Student: How does an 87-residue minibinder grip a site that mixes an exposed strand edge, greasy helix surfaces and charged loops? The target is a restriction endonuclease from Microvirga guangxiensis.

Target sequence: MIVHSPTQRDRGAIVQVKHRSSGKLGRVSEREVIDVLRARERYPIKNPFMVLVTTGSVEPSGHAIARVHEITVVDYSTLGRVGDVIRSELYEGMNA

Starting binder: GLPTIYFELDPEYSPTGGPPLPEELNPNIVREADPDDPSAEITTIRLRDPDDGETLELIIRESETEIRVYLRPADAPEPRLISSATF

Here is the predicted structure of the unmutated complex.
Amino acid sequence: MIVHSPTQRDRGAIVQVKHRSSGKLGRVSEREVIDVLRARERYPIKNPFMVLVTTGSVEPSGHAIARVHEITVVDYSTLGRVGDVIRSELYEGMNA
Amino acid sequence: GLPTIYFELDPEYSPTGGPPLPEELNPNIVREADPDDPSAEITTIRLRDPDDGETLELIIRESETEIRVYLRPADAPEPRLISSATF
Repeated sequence: MIVHSPTQRDRGAIVQVKHRSSGKLGRVSEREVIDVLRARERYPIKNPFMVLVTTGSVEPSGHAIARVHEITVVDYSTLGRVGDVIRSELYEGMNA
Repeated sequence: GLPTIYFELDPEYSPTGGPPLPEELNPNIVREADPDDPSAEITTIRLRDPDDGETLELIIRESETEIRVYLRPADAPEPRLISSATF
């Protein structure tokens, strides 16, 4: 009987972390971004927030894929925002 | 209560070459209480560049009021705070 809002995300996030010692020059490919999507099948969260954190750079085509699939990307240049990103993703469904 | 965050390393950290190990099974992900504040939890994630083997620790401290994120390169004696947010 009870109908929830259209946003029905579980309260949770999956954060995949990829290290590239070369920083800006260490690439994360489109394929590696697509592989992040497979994490949704490994955890007991129905509609998790998906985050990719890397110390390298995501290729432009990887950013495009991330946007299509609602994967939030934090890369070498935005690492200072990772705390805000994690907090923001976790609260978004509760406030909608 | 706070939402659940699962951390996952990419496939190149899997000792068997299979899919990424979940946090509960991955020895490179350690979660423990902060000894100076038992209400806070520290997650330490050991990362490795698959190309050159260089390592880095990503350290996340979560409490009811804040999150802090640190990096510690292999040769650094102390972690460096890189991000924080309050709730």

Tutor: It has to satisfy backbone hydrogen bonds and cover nonpolar surface without stranding charges. Here the binder's first strand pairs with target A13, V15 and V17, while its later strands meet the target's H19 loop and the helix around R87. All structures and outcomes here are computed, so every verdict on binding is a prediction. We compare each design with the best so far, the reference.

Student: True or false: the binder replacements G1E/E23V/A85D would favor binding.

Tutor: False; they are predicted to disfavor it. Binder A85 nestles against target G83, D84 and R87. Aspartate there forms a salt bridge with R87 but sits near the like-charged D84. The other replacements alter only marginal contacts, though none of the three is tested alone.

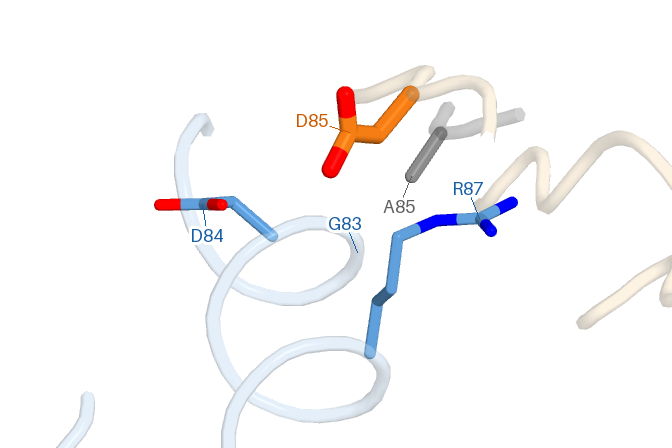
A85D beside target G83, D84 and R87, with the old side chain gray, the new one orange and target residues blue. Here and below, any dashes link polar atoms that lie close in one sampled model; only those that persist from model to model count as bonds in the text.

Student: Is E23K/I82L/F87M a tighter or a looser binder?

Tutor: Far looser, by prediction. Binder F87 rests against target R87 and Y91, while E23 and I82 only graze the target. The variant has no reliable modeled placement, so contacts cannot identify the cause.

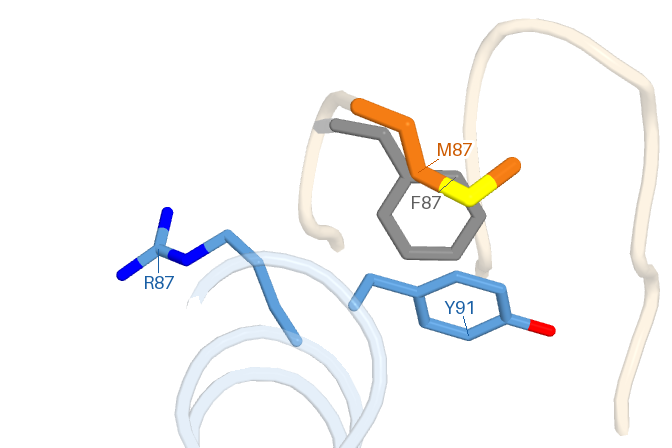
F87M with target R87 and Y91.

Student: What's the likely effect of D10N?

Tutor: Likely a loss in binding. Binder D10 forms salt bridges with target K18 and R20. Asparagine keeps touching K18 but loses both bridges, suggesting that the charge matters.

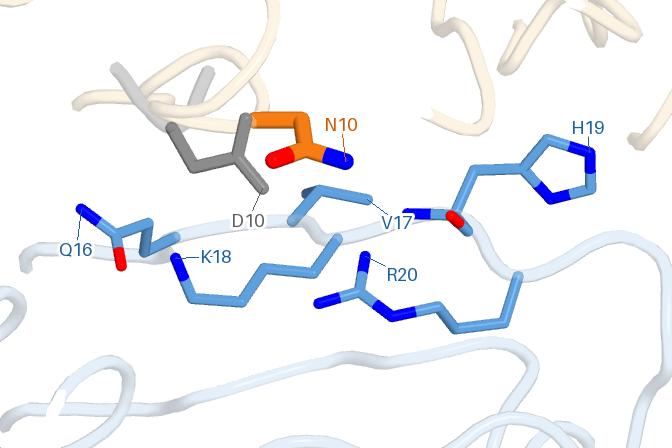
D10N with target residues Q16 through R20.

Student: Does L56N push affinity up or down?

Tutor: Down, in the model. Leucine on the binder's fourth strand lies against target H19, which asparagine hardly reaches. Binder D52 and E54 also lose hydrogen bonds to that loop, so the leucine may help seat it.

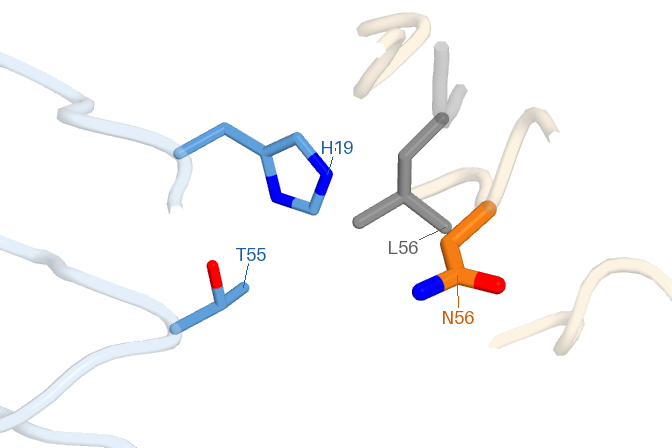
L56N with target H19 and T55.

Student: Would P19E be expected to raise or lower binding?

Tutor: Neither; binding likely stays about the same. Neither side chain at this binder loop position keeps contact with the target. The starting design remains the reference.

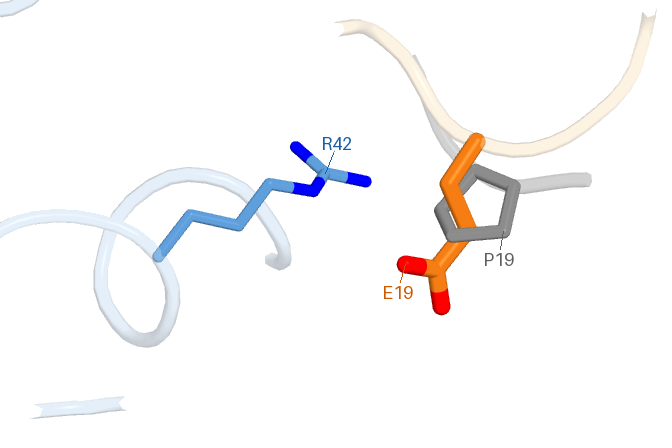
P19E with target R42.

Student: Would Y13D compromise the binder's hold?

Tutor: Unlikely; the hold is predicted to tighten. The loop tyrosine has no lasting target contact, whereas aspartate forms salt bridges with target K18 and R20. A second acid at that basic patch apparently outweighs the loss of hydrogen bonds from binder E8 to target Q16 and binder E54 to target H19. This becomes the reference.

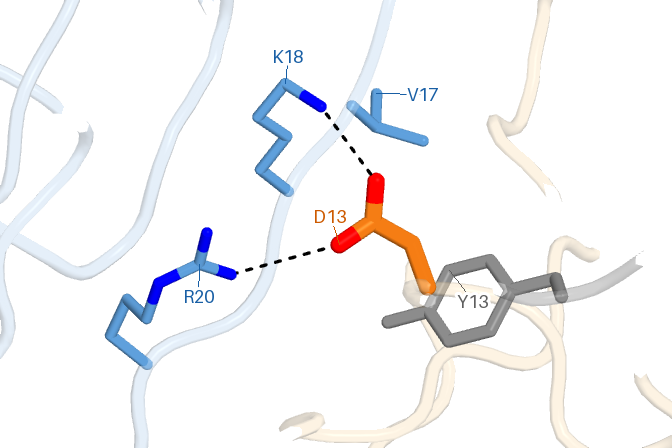
Y13D with target V17, K18 and R20, the old binder laid onto the new pose.

Student: True or false: L47W/D49Q/T86Q would favor binding.

Tutor: False; a large loss is predicted, with no trustworthy bound arrangement. In the reference, binder L47 covers target V17 and H19, D49 hydrogen-bonds to target S21, and T86's backbone bonds to target R87. Tryptophan might crowd the site and glutamine might disturb the S21 bonds, but their effects cannot be separated.

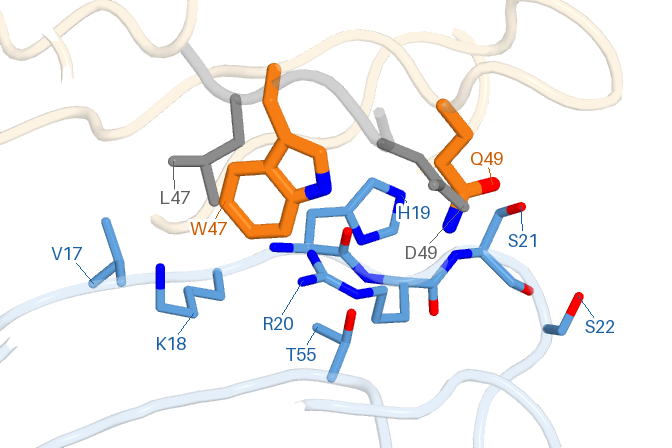
D49Q and L47W near target V17 through S22 and T55, the variant laid onto the earlier design's pose.

Student: Is A85R tighter or looser?

Tutor: Much looser, by prediction. Arginine gains a salt bridge with target D84 and a hydrogen bond to target S88, but alanine's close fit disappears, as does binder T86's backbone bond to target R87. Together with the A85D design, this suggests that the spot suits a small side chain better than either charge.

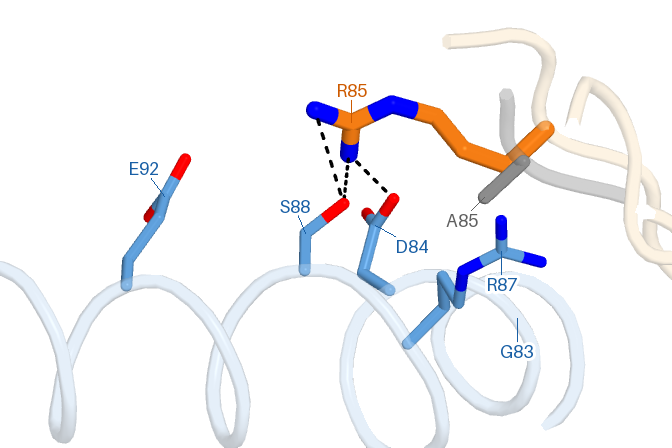
A85R with target G83, D84, R87, S88 and E92.

Student: What's the likely effect of L56M?

Tutor: Likely no real change in binding. Methionine preserves leucine's contact with target H19, as asparagine does not, so a sizable nonpolar side chain seems sufficient. The reference keeps leucine.

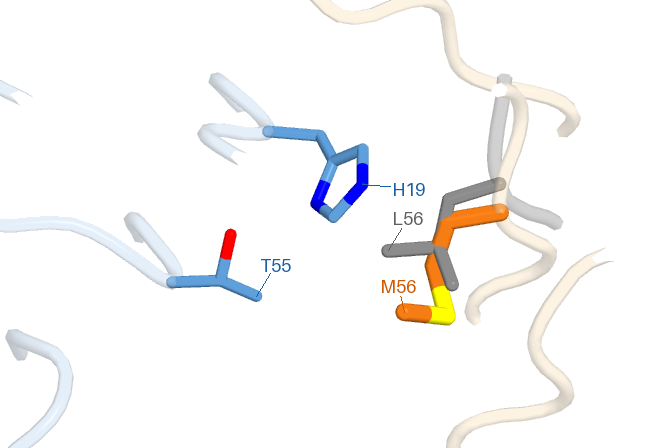
L56M with target H19 and T55.

Student: Does D51S push affinity up or down?

Tutor: Neither direction, the model suggests. This loop aspartate only brushes target R20, so little is lost when serine drops the contact.

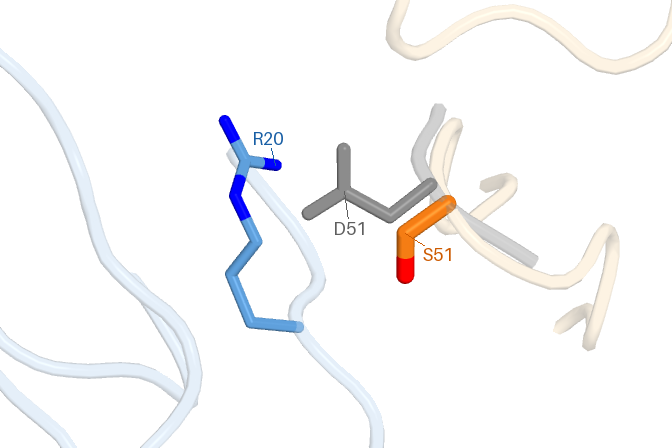
D51S with target R20.

Student: Would P50T/L56S/V69I be expected to raise or lower binding?

Tutor: Most likely lower it, by a lot. Threonine adds a hydrogen bond to target R20, and isoleucine keeps valine's contact with target V82. Serine trades leucine's nonpolar contact with target H19 for a hydrogen bond. L56N makes that trade a suspect, though this design cannot prove it.

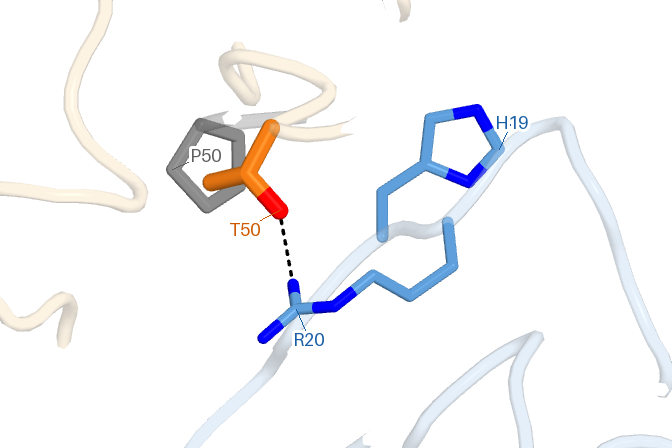
P50T with target H19 and R20.

Student: Would R48L compromise the hold?

Tutor: Unlikely; the predicted hold stays about the same. Arginine and leucine at this third-strand position both just skim target H19.

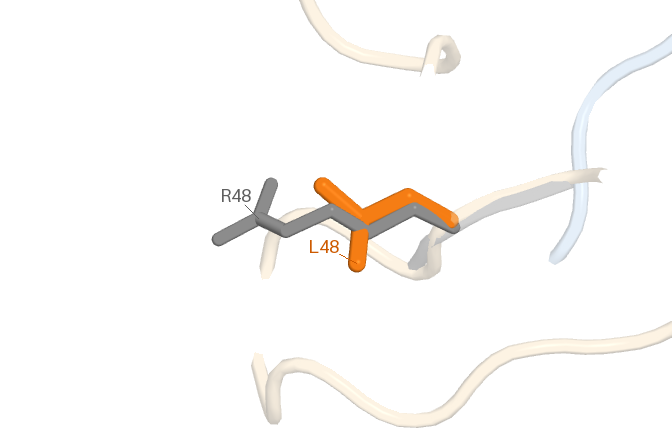
R48L, with no target residue close enough to draw.

Student: True or false: F7I would favor binding.

Tutor: False; predicted binding is essentially unaffected. Isoleucine takes over phenylalanine's contact with target V15, so the ring seems dispensable, although binder E8 loses its backbone bond to target V17.

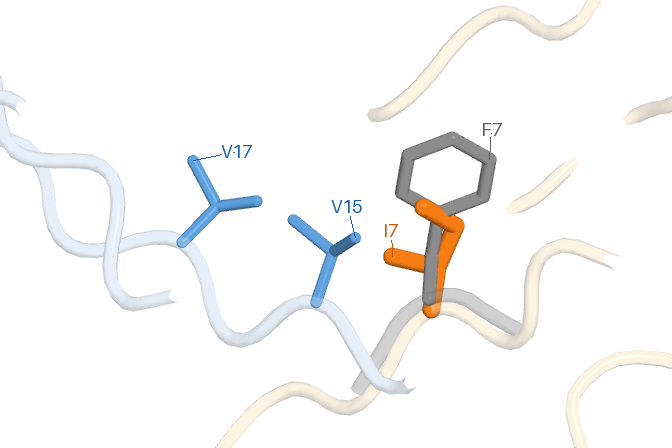
F7I with target V15 and V17.

Student: Is R48K tighter or looser?

Tutor: Neither; modeled affinity roughly matches the reference. Lysine is as peripheral to target H19 as arginine. None of the replacements since Y13D is carried forward.

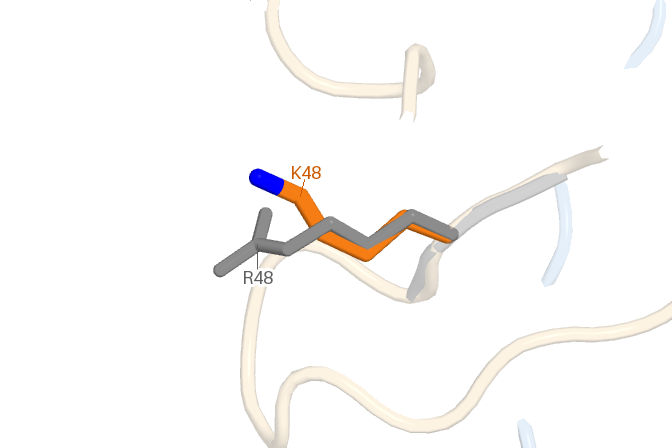
R48K, with no target residue close enough to draw.

Student: What's the likely effect of E8D?

Tutor: Likely a gain in binding. Aspartate keeps glutamate's backbone pairing with target V15 and V17, its salt bridge with R42 and its hydrogen bond to Y43. It also restores the bond to target Q16 and lies closer against Y43, while binder D10 gains a bridge to target R42. The shorter acid seems to fit this polar cluster better. This becomes the reference.

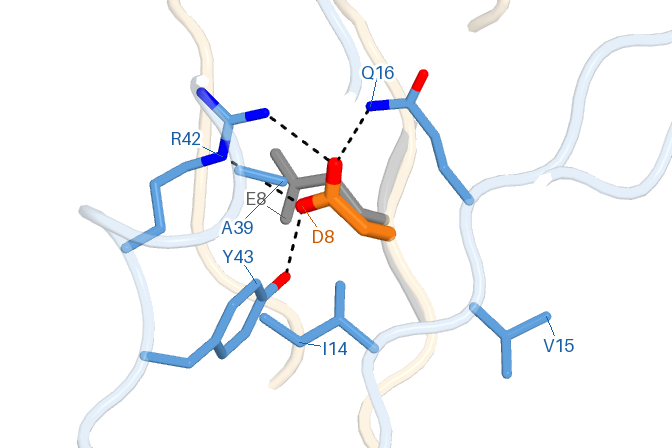
E8D with target I14, V15, Q16, A39, R42 and Y43.

Student: Does I67M push affinity up or down?

Tutor: Neither, as modeled. Both fifth-strand side chains touch target I86, and methionine exchanges contact with target G83 for R87, apparently an even trade. The reference keeps isoleucine.

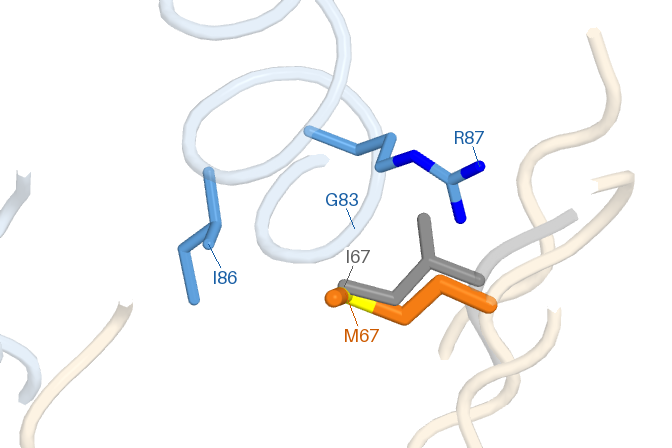
I67M with target G83, I86 and R87.

Student: Would E12N be expected to raise or lower binding?

Tutor: Neither; binding is likely unchanged. Asparagine removes a negative charge near target E32 and D35 but makes no lasting contact. Perhaps water already screens the repulsion at this loop.

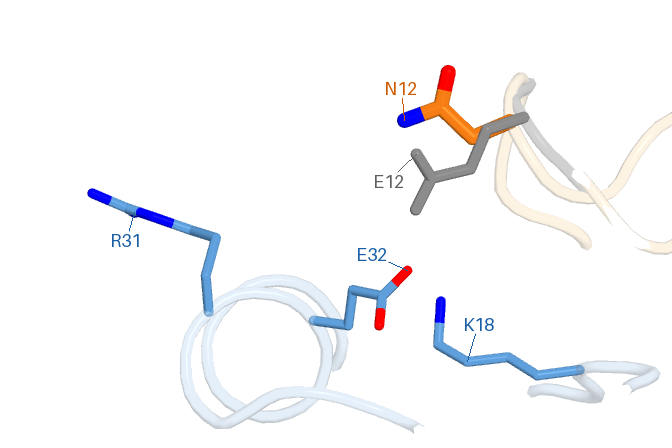
E12N with target K18, R31 and E32.

Student: Would R80E compromise the hold?

Tutor: Unlikely; the hold probably stays the same in the model. Neither residue at this sixth-strand position engages the target. The reference keeps both E12 and R80.

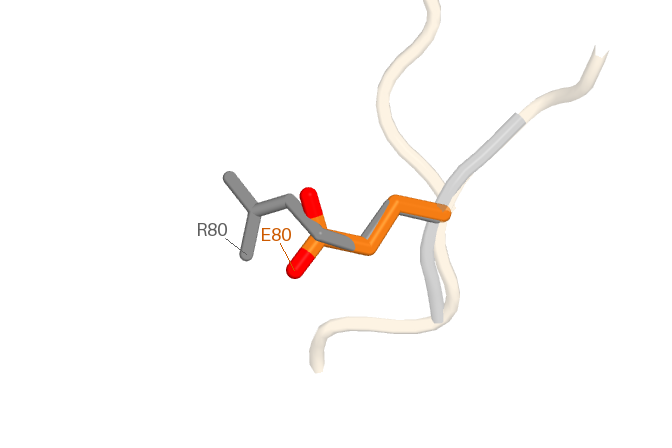
R80E, with no target residue close enough to draw.

Student: True or false: L9I/L58F/F87V would favor binding.

Tutor: True, by prediction. Phenylalanine at binder position 58 keeps leucine's contact with target V17 and also reaches V53, plausibly filling nonpolar space. Valine at binder position 87 retains target Y91 but gives up R87, which binder I67 now touches. Position 9 remains marginal. The three share the credit and are carried forward.

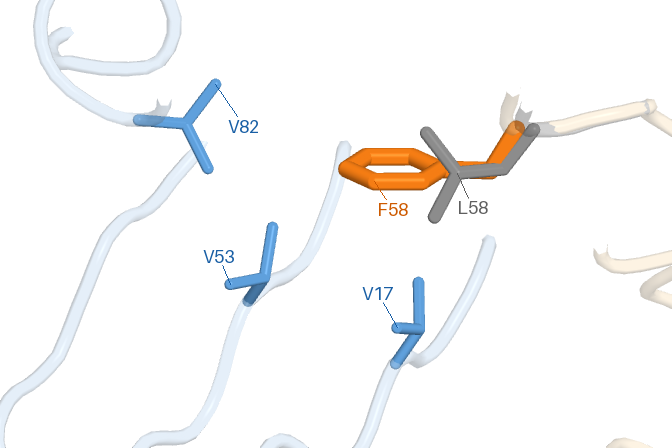
L58F with target V17, V53 and V82.

Student: Which design is best overall?

Tutor: That one, carrying E8D/L9I/Y13D/L58F/F87V. It is predicted to bind far better than the start, with a confidently modeled interface.

Final binder: GLPTIYFDIDPEDSPTGGPPLPEELNPNIVREADPDDPSAEITTIRLRDPDDGETLEFIIRESETEIRVYLRPADAPEPRLISSATV

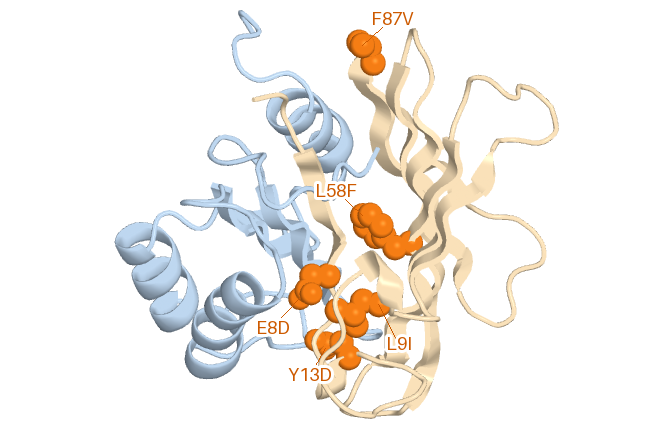
The final complex, with the target pale blue, the binder pale orange and side chains that differ from the start as orange spheres.

Student: So what does this target want from a binder?

Tutor: The predictions favor a strand, binder positions 4 to 8, paired with target A13, V15 and V17. Beside it they favor aspartates: at 8 for target Q16, R42 and Y43, and at 10 and 13 for the basic patch of K18, R20 and R42.

They also favor nonpolar binder side chains at 7 against target V15, at 47 and 56 against H19, at 58 against V17 and V53, and at 67, 69 and 87 along the target helix from V82 to Y91. The best design keeps binder D49 bonded to target S21, though its role is never isolated. Binder positions 12, 19, 48, 51 and 80 tolerate the replacements tried.

The predictions argue against neutralizing binder D10, putting a small polar residue at 56, or replacing the alanine at 85 with a larger charged one, even when that creates a salt bridge.